# Minibinder design against a Bacillota acyltransferase

The target was an acyltransferase from Bacillota, possibly a single domain of it.

Target sequence: MMNRKLEYVFRIVINFFRFFVLKLIYGHHVKHSWKMLVSPKADIYITNKGCIELGSMLNLEKYTQIRATGGNISIGSNVYVNRNCNIVSHKLIVIEDNVTIGPNVCIYDHDHNYKNNKLDNHYISKEVIIGHDTWIGSNCVITKGVKIGANCVIAAGTVVTKDVPSNMIIRSKCEYIMKKIEG

Starting binder sequence: MMIIIDSMTDDDLRVLREGQKAYRSGKVDNDYDLAKYALRQIRDNPDVSDEFKEVVMDMTGYTIDEVEDD

Predicted starting complex, target first:
């Protein structure tokens, strides 16, 4: 088992080559720092004139996807994103410095549109902003247009559909509605 | 589903920042040790709000009483 210091050095070296190649492929659509802790198993993908800007010491764990598919993604310095997260932008996603994101989190700034009770081919997009030093628990979903302030804690399993002011703790409470099947 | 929003206390904020700094520094290197570190921070600070303690226990899957001393 590789200790944390050796893994960090290994990731920094590998990321130097990875982002050199990414810069050749994507040109000015990717901006990055030289000290990166992105797992070799994390995915970074840009299409449709999307742009990605990444700060120093960004840690992306395995199987996390950062995909700018027509939108812009800006991630600050010292951000940690655990495994199996999906961050996909059609407009703008901003993750400020020192944010910590648990595993299996989805952050989307878009949703499908409905027209005449059918799925439309167009997306409705609205920017997402996550303020500095915020901690997002595992299995959360951050939906389009949500602005989360600084220094927040979002409890695991929360679907965030509204803005959250700075310095807040968000959690959900679920109650079952139970009905006996026989009358 | 009901969304409950509570304010962070000054001690909650300090514990949050300290935990994130430890995480970024590599002081903890796996999910169990991260959970233990976070729970120790709230266990050892009696002024941390009950709401913050509840969230940390929920996020880690452990209770404050289950944390072993090193």
């Amino acid at each position: 088992m590789m200790n944390r210091k050796l893994e960090y050095v290994f990731r920094i070296v590998i990321n130097f080559f990875r982002f050199f190649v990414l810069k050749l492929i994507y040109g000015h659509h990717v901006k990055h720092s030289w000290k990166m802790l992105v797992s070799p198993k994390a995915d970074i993908y840009i299409t449709n004139k999307g742009c990605i800007e990444l700060g120093s010491m960004l840690n992306l764990e395995k199987y996390t996807q950062i995909r700018a598919t027509g939108g812009n993604i800006s991630i600050g310095s010292n951000v940690y994103v655990n495994r199996n997260c999906n961050i996909v932008s059609h407009k703008l996603i901003v993750i400020e410095d020192n944010v910590t994101i648990g595993p299996n989190v989805c952050i989307y700034d878009h949703d499908h549109n409905y027209k005449n009770n059918k799925l439309d081919n167009h997306y409705i997009s609205k920017e997402v902003i996550i303020g500095h030093d915020t901690w997002i628990g595992s299995n959360c979903v951050i939906t389009k247009g949500v602005k989360i302030g600084a220094n927040c804690v979002i409890a695991a399993g929360t679907v965030v559909t509204k803005d959250v002011p700075s310095n807040m703790i968000i959690r959900s409470k679920c109650e079952y509605i139970m009905k006996k099947i026989e009358g | 589903m009901m969304i409950i929003i509570d304010s962070m206390t000054d001690d909650d904020l300090r514990v949050l920042r300290e935990g994130q700094k430890a995480y970024r520094s590599g002081k903890v290197d796996n999910d169990y040790d991260l959970a233990k570190y976070a729970l120790r921070q709230i266990r050892d600070n009696p002024d941390v709000s009950d709401e913050f303690k509840e969230v940390v226990m929920d996020m880690t899957g452990y209770t404050i009483d289950e944390v072993e001393d090193d």

Nothing here was measured in an experiment; all structures and effects on binding are computational predictions.

## The binder's strand and its neighbours

With S7Y, the binder's predicted affinity for the target stayed where it was. Binder S7, on the N-terminal strand, had only grazed target N167, M168 and I169. The variant could not be placed reliably, so whether the tyrosine ring found anything to lie against was unknown. The starting design remained the baseline.

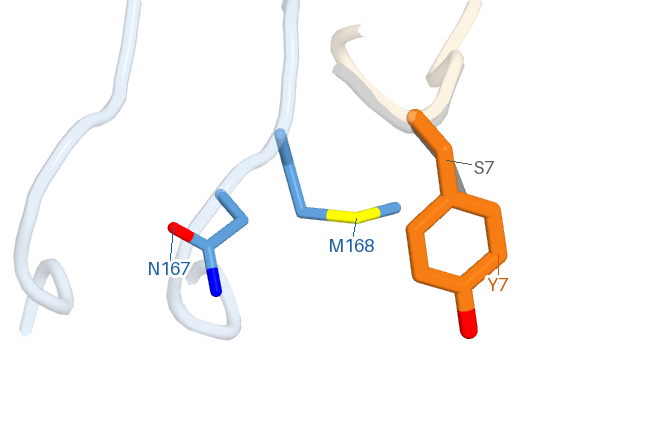
Binder swap S7Y beside target N167 and M168, with the old side chain in gray, the new one in orange and target residues in blue. The close-ups each come from a single predicted structure, whose polar contacts are dashed; the text follows the consensus of the predictions, so the two can differ.

The call for I3N/M8F/Y23H was that predicted binding went down. Binder I3 had rested on target S172, while binder Y23, in the first helix, lay against target Y80 and hydrogen-bonded to it. Binder M8, in the loop after the strand, had nestled against target V153, N167, M168 and I169 and made a backbone hydrogen bond with N167. No dependable model of the new contacts emerged. A rigid ring may have fitted poorly where flexible methionine had been, but any of the swaps could have caused the loss. None was kept.

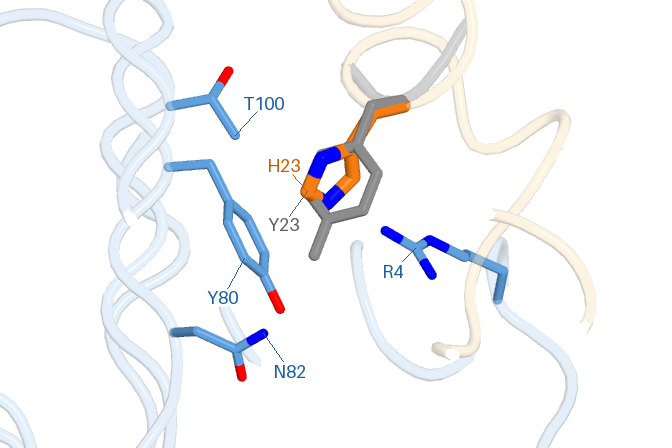
Binder swap Y23H, laid onto the earlier design's pose, with target R4, Y80, N82 and T100.

No effect on affinity was expected from E51D. Binder E51, in the third helix, had only marginal contact with target I169 and R171. The aspartate's position was uncertain, but shortening a peripheral side chain while keeping its charge would plausibly matter little. The baseline stood.

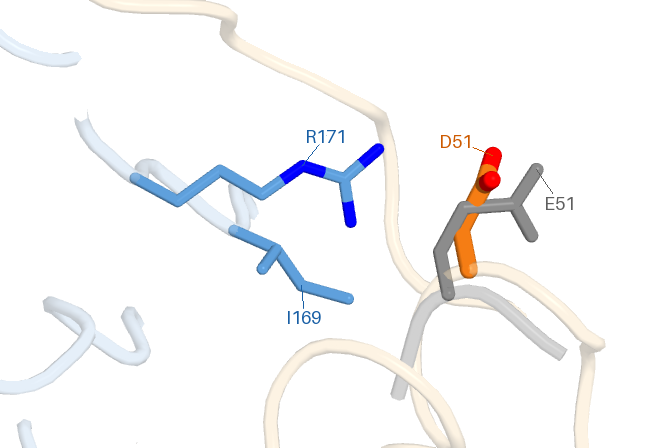
Binder swap E51D near target I169 and R171.

With D29Q/V55S, computed affinity held level. Binder D29, in a loop, had leaned on target R4, whereas glutamine found no lasting partner. In the third helix, binder V55 had covered target A155 and I169; serine kept I169 and hydrogen-bonded to target R171. Binder E54 lost its salt bridge to that arginine, while binder S7 and M8 picked up target M168 and C152, respectively. The gains and losses may have cancelled, and the swaps were not carried forward.

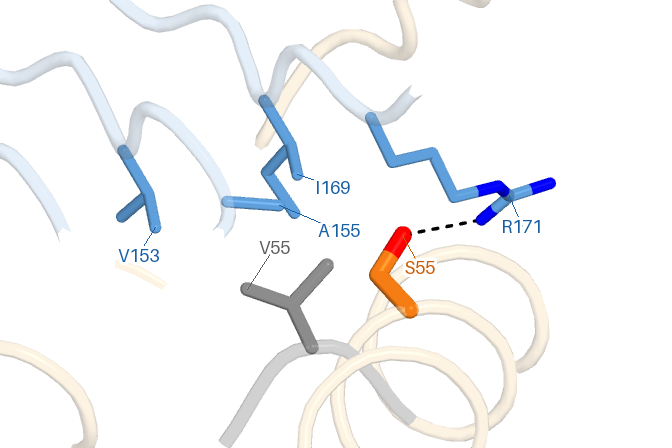
Binder swap V55S with target V153, A155, I169 and R171.

For E54M, predicted binding was flat. Binder E54 had formed a salt bridge from the third helix to target R171, which neutral methionine cannot do. The variant's contacts were unresolved, but this result and the previous one suggested that the bridge was dispensable, as exposed ion pairs often are. The baseline kept its glutamate.

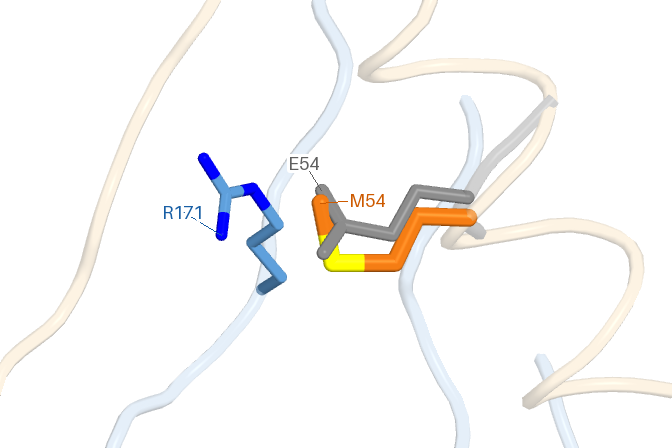
Binder swap E54M beside target R171.

The modelled effect of I4D/R24L on affinity was detrimental. Binder I4 had paired its backbone with target R171 and laid its side chain against R171 and K173. Binder R24, in the first helix, had rested on target N78 and N98. The new arrangement could not be modelled with confidence. Aspartate is a poor strand former, and leucine offers asparagines no polar partner, so either swap might have been responsible. Both were dropped.

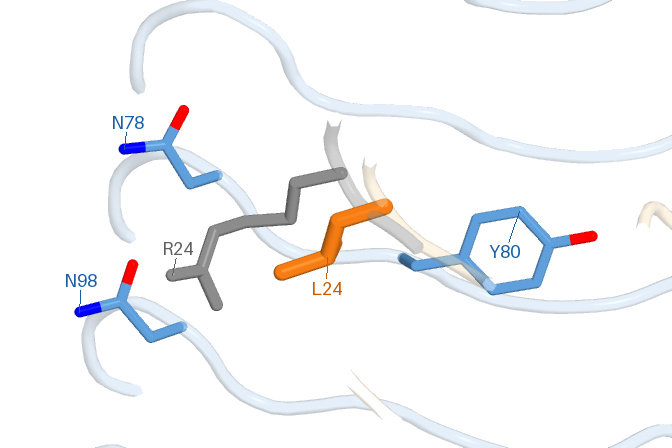
Binder swap R24L with target N78, Y80 and N98.

With D6I/D29R, predicted affinity rose sharply. Binder D6 had made a backbone hydrogen bond with target I169 and a salt bridge with R171; isoleucine kept only the backbone bond. Binder R29 lay against target R4 as the aspartate had, now bringing like charges together.

Taken alone, those changes did not explain the gain. Elsewhere, however, binder R24 formed a salt bridge with target D133, and binder N30 and D31 settled onto target Y80. Binder I4 lost its side-chain contact with target R171, binder Q20 its bond to the target D133 backbone, and binder V55 its contact with target I169. Beta-branched isoleucine may have steadied the strand, or the altered loop may have seated better; the two swaps were not tested separately. This design became the baseline.

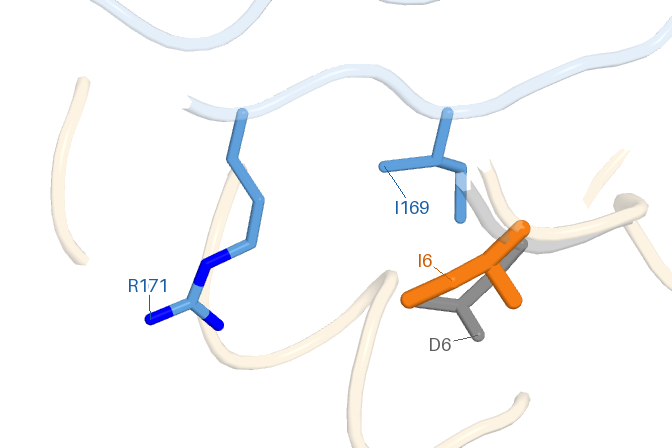
Binder swap D6I with target I169 and R171.

## The helical face and adjoining loops

The call for Y23M was that predicted binding went up. In this baseline, binder Y23 still lay against target Y80 but no longer hydrogen-bonded to it. Methionine kept that contact and also reached target T100. Binder Q20 regained its bond to the target D133 backbone, although binder I5 slipped off target I170. With the tyrosine hydroxyl unused at the interface, a flexible nonpolar chain probably fitted the space better. Y23M joined the baseline.

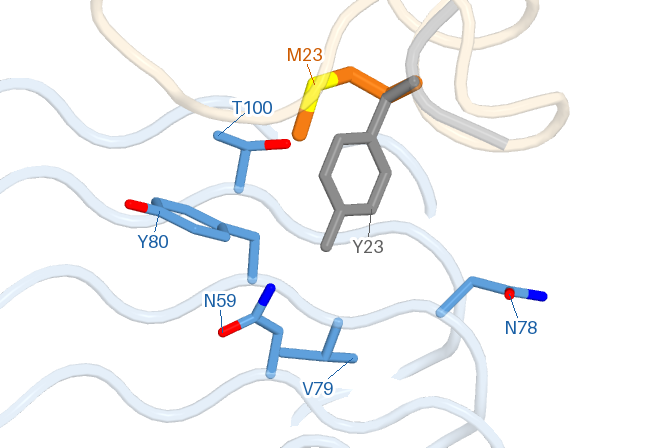
Binder swap Y23M with target N59, N78, V79, Y80 and T100.

The computed effect of M8K/R29Y/E51G on affinity was strongly detrimental. Binder M8 had occupied the largely nonpolar patch at target V153, M168 and I169, binder R29 had lain along target R4 and Y8, and binder E51 had just brushed target I169. The variant gave no trustworthy structure. Lysine would put a charge on that patch, tyrosine would reshape the loop contact, and glycine could loosen the third helix, so the cost could not be assigned to one swap. The baseline was unchanged.

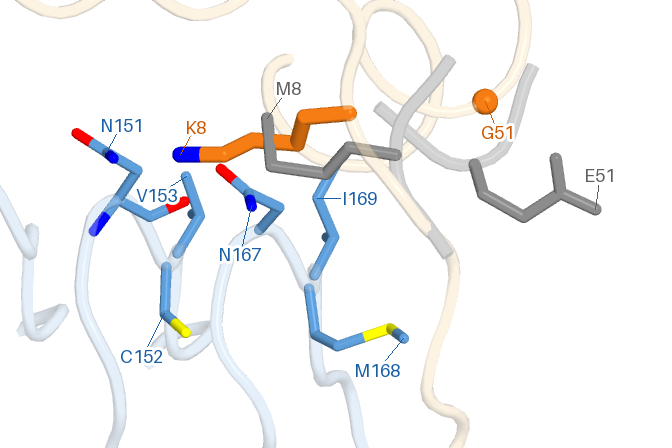
Binder swaps M8K and E51G with target N151, C152, V153, N167, M168 and I169.

With L16F/Q20M/A38I, the binder's expected affinity rose. In the first helix, binder L16 had sat against target W135, N151 and V153, and phenylalanine extended this to C152. Binder Q20 had hydrogen-bonded to target T100 and the D133 backbone. Methionine gave up those bonds but stayed against D133, and a backbone hydrogen bond joined it to target N98. In the second helix, binder I38 met target W135 as alanine had, with a larger side chain.

Around them, binder I5 and V55 recovered target I170 and I169, and binder R24 gained a backbone hydrogen bond with target N98. Binder M23, R29 and D31 lost touch with target Y80, R4 and G102, respectively. Fuller nonpolar coverage around the tryptophan was a plausible cause of the gain, though no swap was isolated. All three entered the baseline.

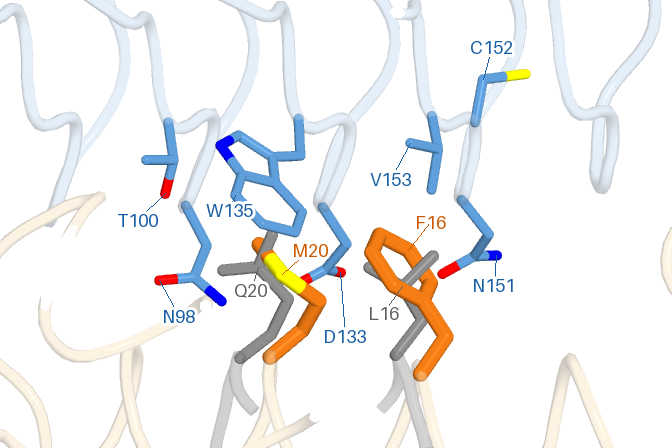
Binder swaps L16F and Q20M with target N98, T100, D133, W135, N151, C152 and V153.

## The N-terminus and the loops at M8 and N30

For M1K/N30Q, predicted binding was down. Binder M1 had tucked against target V159, S172 and C174, whereas lysine merely skimmed K173 and C174. Binder Q30 stayed on target Y80, as asparagine had, and binder M59 lost target V153. Moving from a snug nonpolar contact to a positive charge near a target lysine could account for the decline, but the loop swap may also have contributed. Neither was retained.

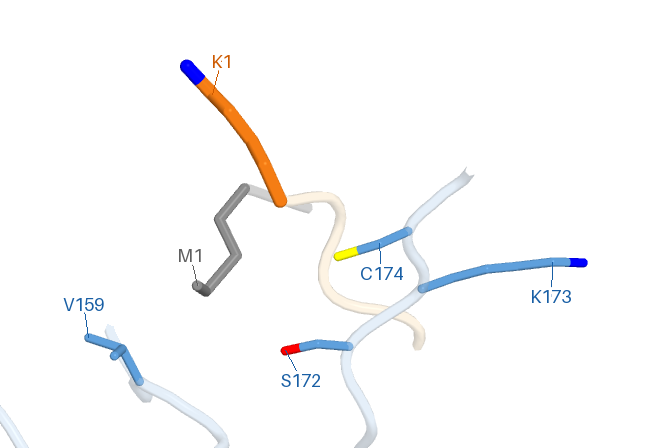
Binder swap M1K with target V159, S172, K173 and C174.

The predicted effect of M2H/N30D/E51P on affinity was unfavorable. Each new residue kept its predecessor's contact: binder H2 paired its backbone with target K173, binder D30 lay on target Y80, and binder P51 grazed target I169. Binder M23, R29 and V55 even added contacts with target Y80, R4 and V153, respectively. The contacts therefore did not explain the loss. A new charge beside binder D31 or a proline in the third helix might have strained the binder itself. The baseline stood.

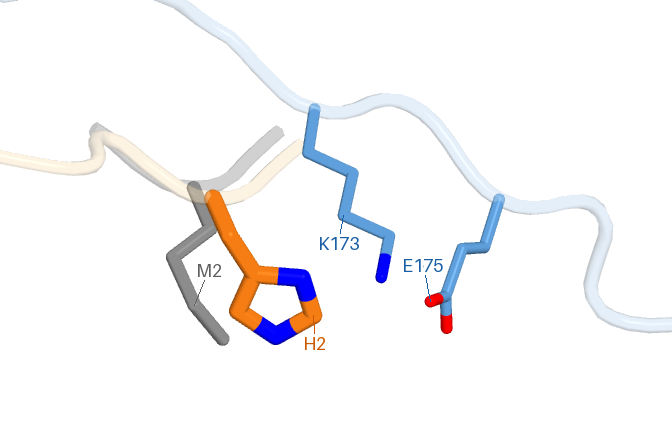
Binder swap M2H with target K173 and E175.

With M8R, modelled affinity fell. Binder M8 had covered target V153, M168 and I169 while bonding through its backbone to N167. Arginine lay against N167, M168 and I169 and hydrogen-bonded to the target N151 backbone, but lost both V153 and the backbone pairing. This lone swap suggested that the site preferred a flexible, uncharged side chain, consistent with the earlier designs carrying phenylalanine or lysine there. Methionine stayed.

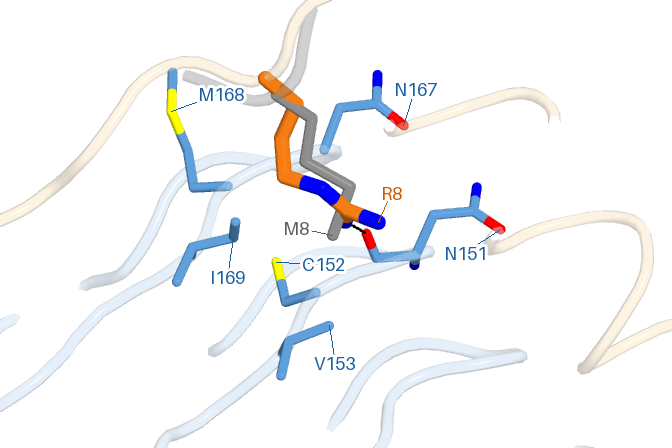
Binder swap M8R with target N151, C152, V153, N167, M168 and I169.

The call for M2H/I4E was that computed binding was flat. Both binder positions kept their backbone bonds, to target K173 and R171, respectively. H2 added side-chain contact with K173, and E4 stayed against K173 while forming a salt bridge with R171. Binder D58 lost its own bridge to that arginine, so one acid may simply have replaced another. Binder I3 gained target S172 as binder M1 lost target V159. The result hinted that M2H had not driven the earlier decline, unless I4E masked its cost here. The baseline did not move.

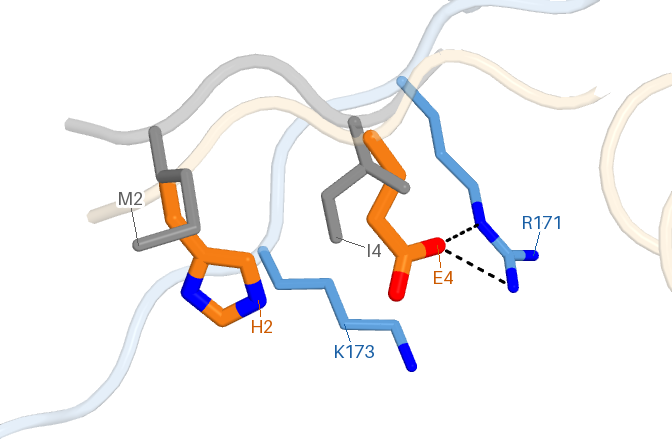
Binder swaps I4E and M2H with target R171 and K173.

The expected effect of N30F on affinity was detrimental. Binder F30 lay against target Y80 just as asparagine had, and the only contact lost was a distant one, between binder M1 and target C174. The contacts offered no clear explanation. Since the designs with glutamine or aspartate here also fared worse, asparagine may have suited the loop's shape particularly well. It was kept.

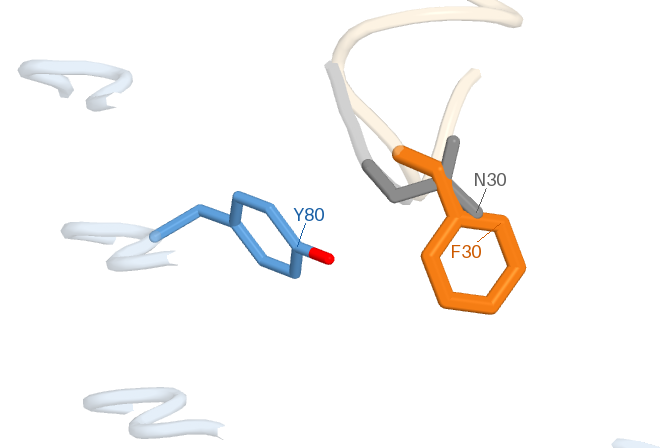
Binder swap N30F beside target Y80.

## What this target wants from a binder

The best design carried D6I/L16F/Q20M/Y23M/D29R/A38I. It was predicted to bind far better than the starting design, with a confidently modelled interface.

Final binder sequence: MMIIIISMTDDDLRVFREGMKAMRSGKVRNDYDLAKYILRQIRDNPDVSDEFKEVVMDMTGYTIDEVEDD

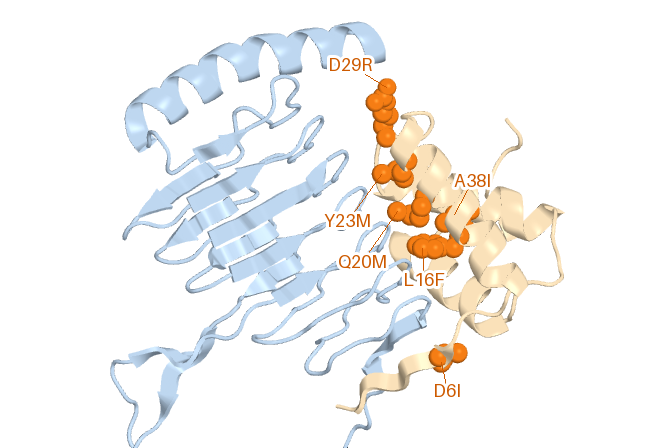
The whole final complex, with the target in pale blue, the binder in pale orange and side chains that differ from the start as orange spheres.

The predictions favored a strand paired through binder positions 2, 4 and 6 with target K173, R171 and I169, flanked by methionines at 1 and 8. They also favored nonpolar cover over target W135 and V153, supplied by binder F16, L34, I38, V56 and M59, with F52 and V55 on target I169. Methionine suited binder position 23 beside target T100. At the more polar margin, the best model placed binder M20 and R24 at target N98 and D133, R29 on target Y8, and N30 and D31 on target Y80. Of the retained swaps, only Y23M was tested alone, so the others were supported as groups.

The predictions argued against a positive charge at binder position 8 and against replacing N30. Less certainly, because they came with other swaps, they discouraged phenylalanine at 8, lysine at 1, aspartate at 4, leucine at 24, and glycine or proline at 51. Salt bridges to target R171 could be traded or removed with no evident predicted cost, so the models favored preserving the backbone pairing and nonpolar fit over adding more of them.